The binder covers a mostly helical surface of the addiction module antidote protein, where nonpolar side chains and a tyrosine lie beside a run of acidic residues. The binder itself is a nanobody. Every structure and outcome here is computed, and none has been measured.

Target sequence: MKRHDDAVVEMLRQDPGMALDYLRAAFDELDEQGGEAAFLMALRHVVEAQGGMAVVAERAKVSRESLYRALSPKGNPTLRTMTAVIKATGIQFHDLMHVH

Starting nanobody: QVQLVESGGGLVQPGGSLRLSCAASGFTFDGSMMYWVRQPPGKGLEWVSGIGRSGGGTIYADSVEGRFTIIRDNDKKMVYLQMTSLKTEDTAVYYCAKGFWARPVDELDYEGQGTQVTVSS

The predicted pose of the binder on its target:
């Protein structure tokens, strides 16, 4: 049986344009209970869709182990790590912000 | 308060079709990702299908892919599940649920009574 997470990653691979809206949805809920953990997991889904931890870690110039720890429910990445990882997925951090 | 009202269930023969509807209120509908989940007789809840905020980004469980289609209408605040080629294994109570896809599936908000689908000869 296909796991829910696998279905999300598959959708993001088939429709790369959805990555921005998906991360925006997570960003919009950042202040909700569990919102930080959910954002990290959403970014993990995007990373998995774009070649996985090893590929994105290389682009972001972080170790694969650091990326794995960062993109977990209990992760606490630095702002520098977050922006590097988001940029490595082809998304600018300011693109997550809504204007009106 | 969040309200989700499911309808459209019924008794059908194998191979038949049904369209389930879900009327949503009490939250920002076009800001939420939506699901259909189901509970077969004597079993726990299982996810069926999900749809992104704008109607893109659909996901399906293996057991229903190719047979079910999830659709949303943000103007009417409705979610639909078009079911075709129904099998006896599709017999379940179907619930509409709200939730973000990076959260655990067991944290989905489902408030309705569900709608019964029975597939039997």

Residues are numbered sequentially along each chain, not by an antibody scheme. Each trial makes one or more swaps in the parent sequence, the best design so far. Swapped residues always belong to the binder, and the residues they touch belong to the target.

The first trial pairs Phe100→His with Glu107→Asp. Phe100 rests against the target's Tyr22, Ala25, Ala26 and Ala42, while Glu107 has no steady partner. The result is a predicted gain, and both swaps enter the parent sequence. His100 gives up Ala42 but adds a hydrogen bond to the Tyr22 backbone. Since Asp107 also lacks a partner, that bond is a plausible explanation, though neither swap is tested alone.

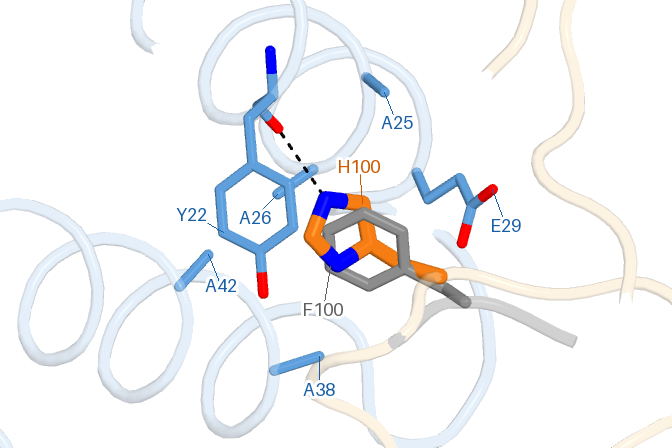
Phe100→His beside target Tyr22, Ala25 and Ala26, with the old side chain gray, the new one orange and target residues blue. Throughout, dashed lines are the polar contacts of just the one model drawn; the description keeps to bonds found in a majority of the models.

Next come Met33→Ile and Gly57→Trp. Met33 lies against Tyr22 and Ala25, and Gly57 grazes Met11, Asp15 and Met18. The modelled interface deteriorates sharply. Trp57 reaches Met18 and Tyr22, but Ile33 loses Tyr22, and binder Ala102 leaves target Ala38. The bulky ring may shift how the nanobody sits.

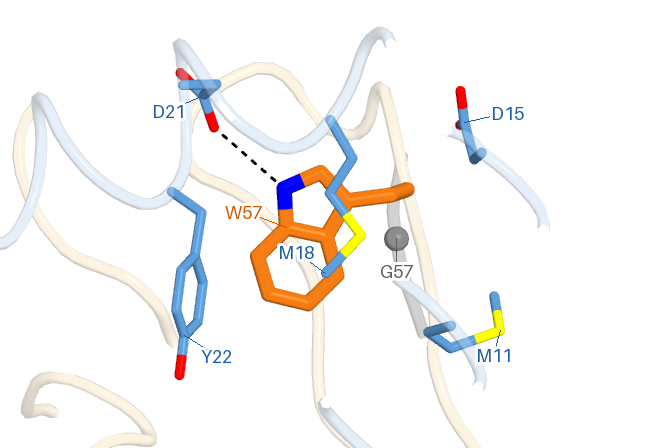
Gly57→Trp near target Met11, Met18 and Tyr22.

Gly56→Ile and His100→Phe alter a glycine that skims Met18 and the histidine bonded to Tyr22. This pair is computed to be strongly unfavorable. Ile56 only brushes Asp15, and Phe100 regains Ala42 at the expense of the hydrogen bond. That fits a preference for histidine, although losing glycine's flexibility could also matter.

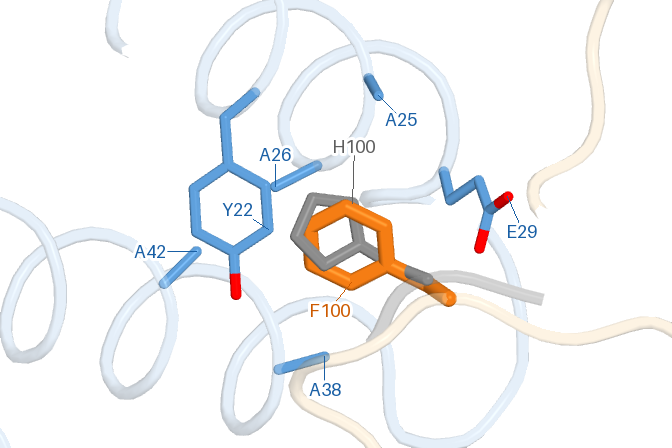
His100→Phe near target Tyr22, Ala26 and Ala42.

Gly52→Leu adds a side chain where there is no lasting target contact. Predicted binding stays about the same, and the parent sequence keeps glycine. Leu52 meets Met11 and Met18, but the added nonpolar contact brings no evident benefit here.

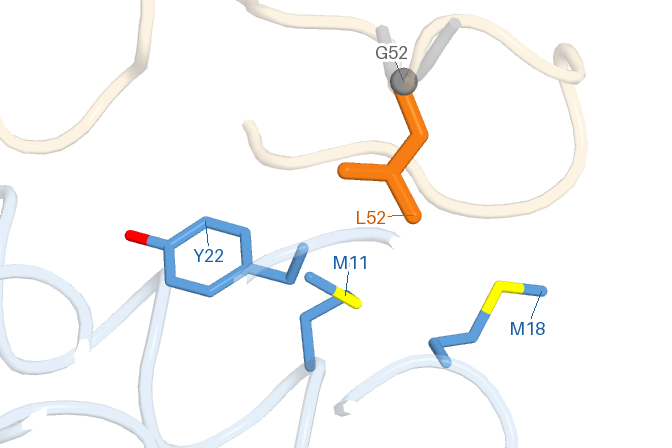
Gly52→Leu with target Met11, Met18 and Tyr22.

Trp101→Asp replaces a ring nestled against Val8, Met11 and Tyr22. A large predicted loss follows. Asp101 touches His4, Val8 and Tyr22 and bonds to His4 through its backbone, but it loses Met11, and binder Tyr35 lets go of His4. Burying a charge in this oily patch is probably costly.

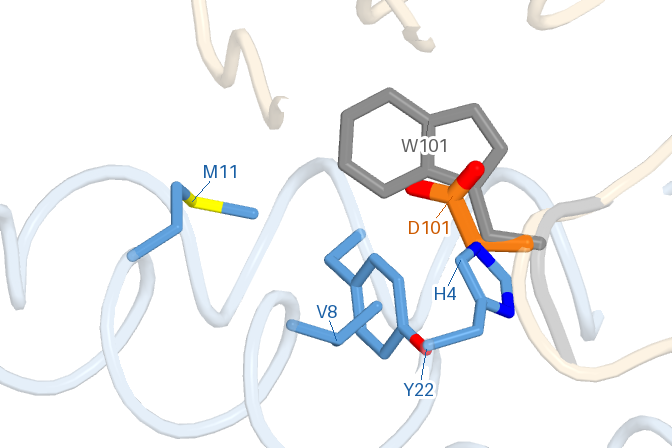
Trp101→Asp among target His4, Val8, Met11 and Tyr22.

Trp101→Phe starts from the same contacts with Val8, Met11 and Tyr22. The modelled interface improves, and Phe101 is carried forward. It keeps those partners, while neighboring binder His100 gains a hydrogen bond to the target's Ala26 backbone. The smaller ring may let the loop settle more comfortably.

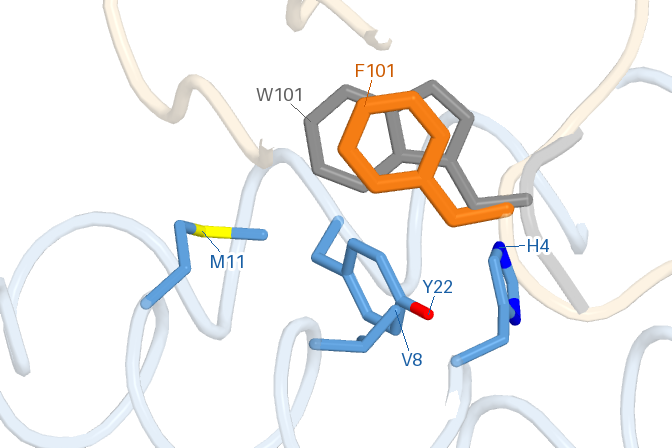
Trp101→Phe among target Val8, Met11 and Tyr22.

Ala102→Gly removes a methyl group that touches Ala38, Met41 and Ala42. The swap is computed to be roughly neutral and is not kept. That packing disappears, as do the bonds from binder His100 and Arg103 to the target backbone. In exchange, the Gly102 backbone bonds to Tyr22 and binder Lys98 forms a salt bridge with Glu32, which may balance the account.

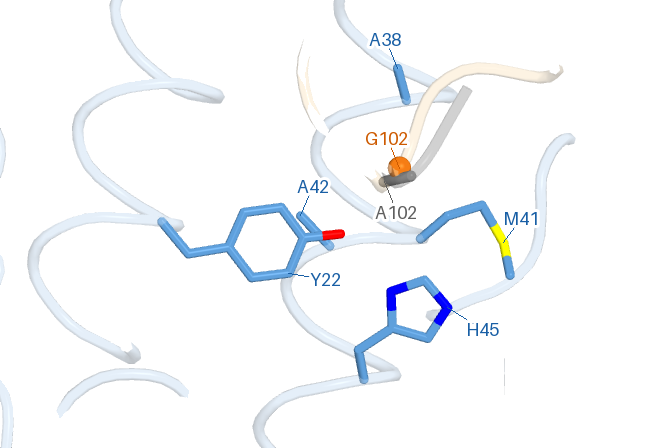
Ala102→Gly near target Tyr22, Ala38, Met41 and Ala42.

Another trial combines Arg53→Tyr, Gly56→Phe and Phe101→His. Arg53 forms salt bridges with Asp21 and Asp28, Gly56 skims Met18, and Phe101 sits against Val8, Met11 and Tyr22. Together they are predicted to diminish binding greatly. Tyr53 retains only Ala25, Phe56 hardly reaches Met18, and His101 keeps the old ring's partners. Lost charge pairing and a more polar ring at 101 are both plausible causes.

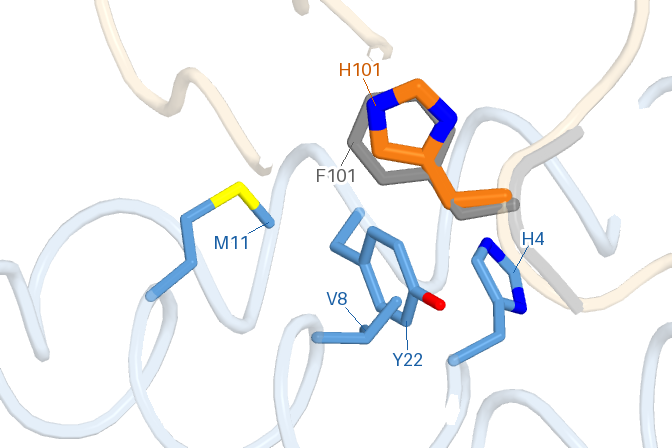
Phe101→His among target Val8, Met11 and Tyr22.

Ser32→Ala changes a residue with no steady hold on the target. The prediction is essentially unchanged, so serine stays. Ala32 finds no partner either, which would explain the indifference.

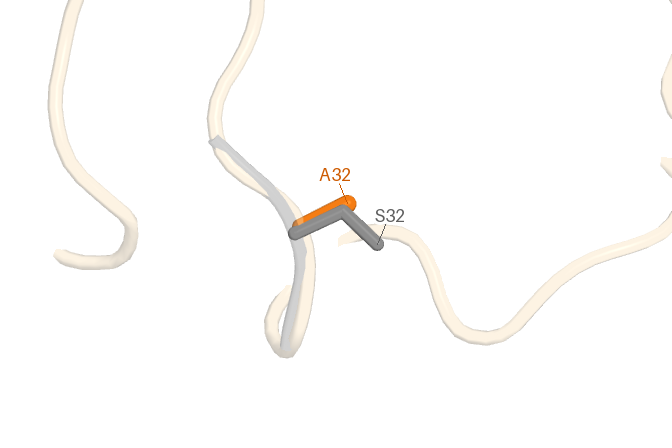
Ser32→Ala, with no target residue close enough to draw.

His100→Phe, Phe101→Trp and Asp109→Thr arrive together. His100 bonds to the backbone of Tyr22 and Ala26, Phe101 covers Val8, Met11 and Tyr22, and Asp109 has no stable contact. The predicted loss is large. Phe100 packs more broadly and its backbone bonds to Glu29, but the histidine's bonds vanish. Trp101 holds only Tyr22, and Thr109 remains unengaged. Binder Trp47 and Ile59 also leave target Ala7, suggesting a wider shift.

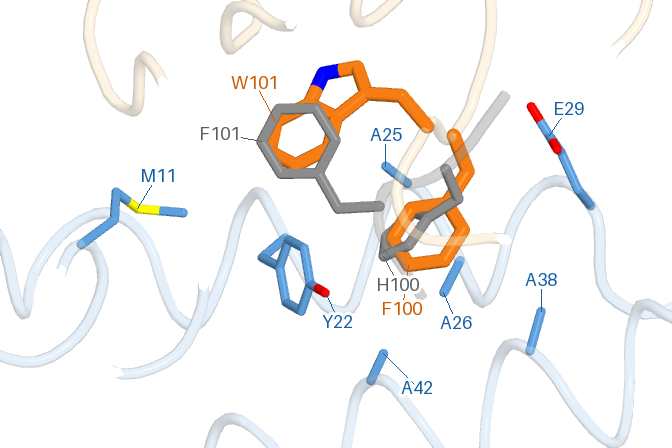
His100→Phe and Phe101→Trp near target Met11, Tyr22, Ala26 and Glu29.

The next trial makes Tyr35→Gln, Arg53→Phe and Arg103→Thr. Tyr35 hydrogen-bonds to His4, Arg53 pairs with Asp21 and Asp28, and Arg103 engages Glu29, Ala38 and the Gln33 backbone. The modelled interface deteriorates severely. Gln35 and Thr103 scarcely reach the target, while Phe53 touches Asp21 and Ala25 without any salt bridge. Stripping positive charge from beside an acidic surface probably contributes.

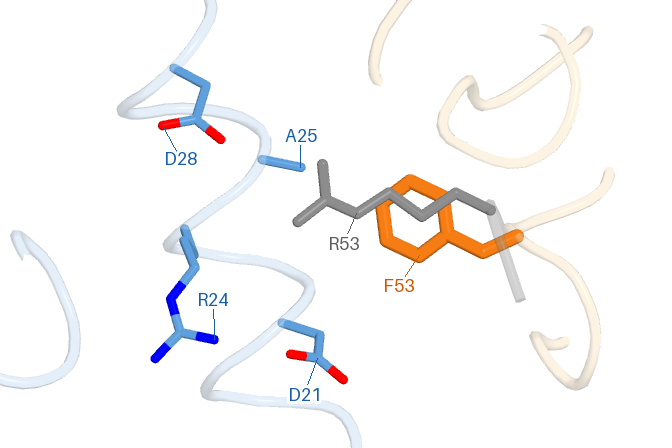
Arg53→Phe near target Asp21, Ala25 and Asp28.

Phe101→Thr exchanges the ring lying on Val8, Met11 and Tyr22 for a short polar side chain. It is computed to be highly unfavorable. Thr101 makes a backbone hydrogen bond to His4 but loses all of that packing, probably because it is too small to span the patch.

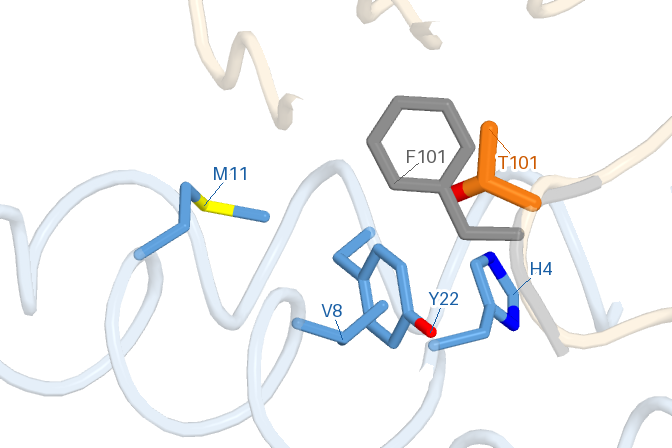
Phe101→Thr among target His4, Val8, Met11 and Tyr22.

Ser32→Ala, Gly52→Leu and Asp107→Glu all change residues without steady target contacts. The combination is predicted to boost binding and becomes the parent sequence. Ala32 and Glu107 stay unengaged, while Leu52 now reaches Tyr22 as well as Met11 and Met18. Leucine alone was neutral when the binder had Trp101, so it may fit better alongside Phe101, but no swap can take sole credit.

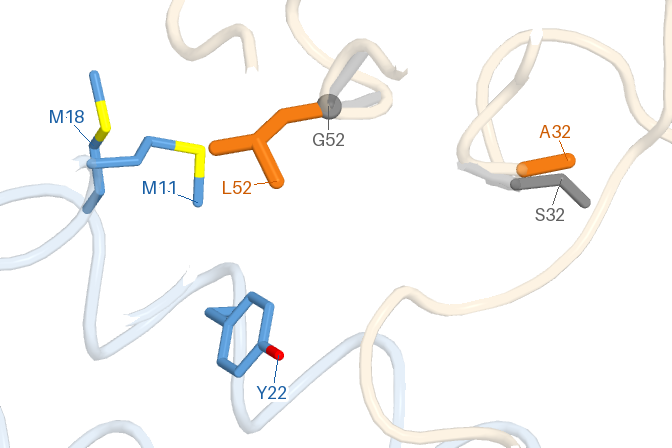
Gly52→Leu and Ser32→Ala, with target Met11, Met18 and Tyr22.

His100→Thr and Ala102→Phe replace the histidine bonded to Tyr22 and Ala26 and the alanine facing Ala38, Met41 and Ala42. The outcome is a predicted loss. Phe102 keeps the alanine's partners and spreads onto Tyr22, Ala25, Ala26 and Glu29, while Thr100 merely grazes Glu29. Binder Arg53 and Arg103 lose their bridges to Asp28 and Glu32, respectively. The extra packing apparently cannot repay the lost polar contacts.

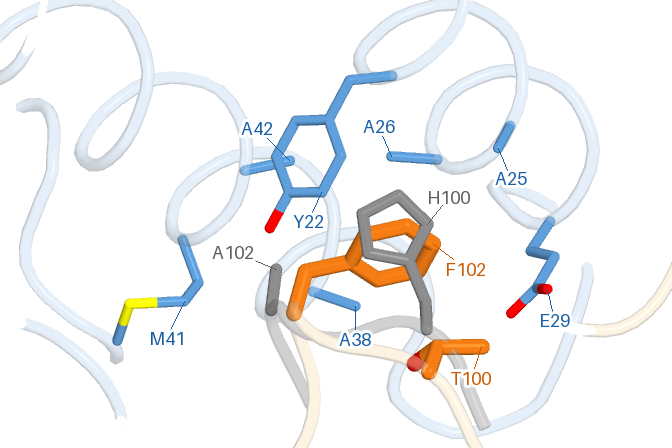
Ala102→Phe and His100→Thr near target Tyr22, Ala26, Ala38 and Ala42.

Leu52→Ile and Phe101→Val act on residues that share Met11 and Tyr22, with Leu52 also touching Met18 and Phe101 touching Val8. Predicted binding diminishes steeply. Ile52 loses Tyr22, Val101 moves off Val8 and Met11 toward Ala25, Ala26 and Glu29, and binder His100 parts from Tyr22. The loop seems to rearrange without its ring.

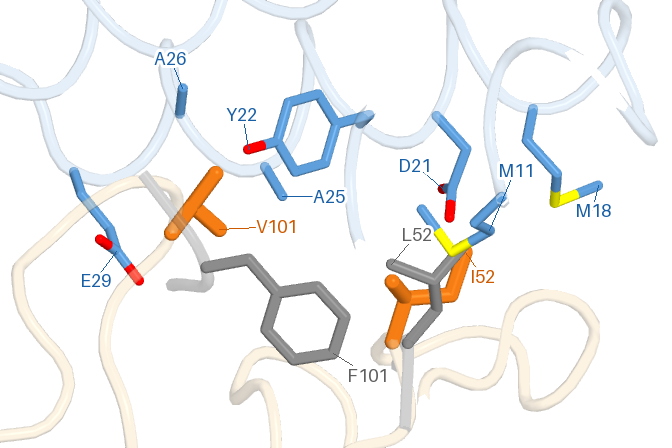
Phe101→Val and Leu52→Ile near target Met11, Met18, Tyr22 and Glu29.

Phe101→Met is paired with Arg103→Asn. Phe101 covers Val8, Met11 and Tyr22, and Arg103 now bridges to Glu29 and Glu32 while bonding to the Gln33 backbone. The pair is computed to be unfavorable. Met101 preserves the ring's contacts, whereas Asn103 only brushes His4 and Ala38. The missing arginine is the more visible suspect, though methionine may contribute.

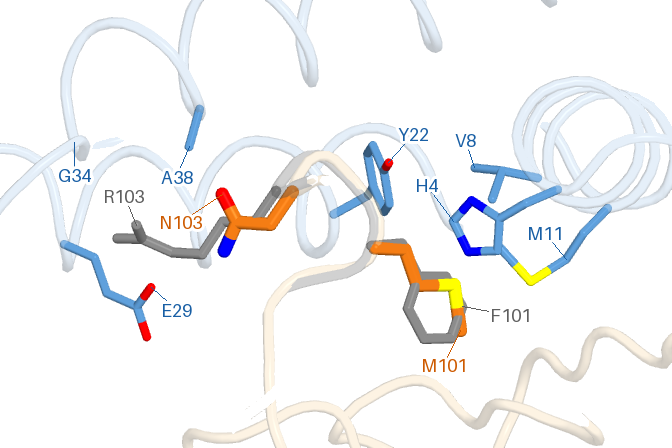
Phe101→Met and Arg103→Asn near target Val8, Met11, Tyr22 and Glu29.

The best design overall carries Ser32→Ala, Gly52→Leu, Phe100→His and Trp101→Phe, with position 107 back at its original glutamate. Its interface is modelled with confidence and represents a large predicted gain over the start.

Final nanobody: QVQLVESGGGLVQPGGSLRLSCAASGFTFDGAMMYWVRQPPGKGLEWVSGILRSGGGTIYADSVEGRFTIIRDNDKKMVYLQMTSLKTEDTAVYYCAKGHFARPVDELDYEGQGTQVTVSS

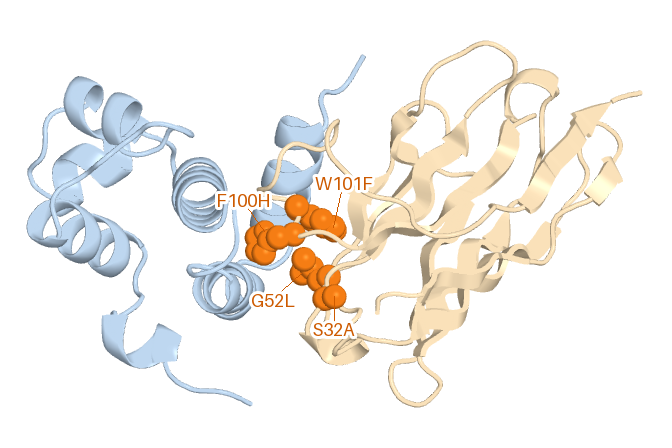
The final complex, with the target pale blue, the binder pale orange and side chains that differ from the start as orange spheres.

Against this target, the predictions favor a snug nonpolar center with polar anchors around it. The clearest preference is phenylalanine at binder position 101, against target Val8, Met11 and Tyr22. With less direct support, they favor histidine at 100 to bond to the target backbone, a small residue at 102, and leucine at 52 over Met11, Met18 and Tyr22.

At the rim, the favored design keeps Arg53 facing target Asp21 and Asp28, and Arg103 facing Glu29 and Glu32. Binder Tyr35, Trp47 and Ile59 hold the target's first helix, and Asp62 and Glu65 pair with its Lys2, although none of these is probed alone. The predictions argue against small or charged residues at 101, and against combinations that trade hydrogen bonds or salt bridges for more bulk.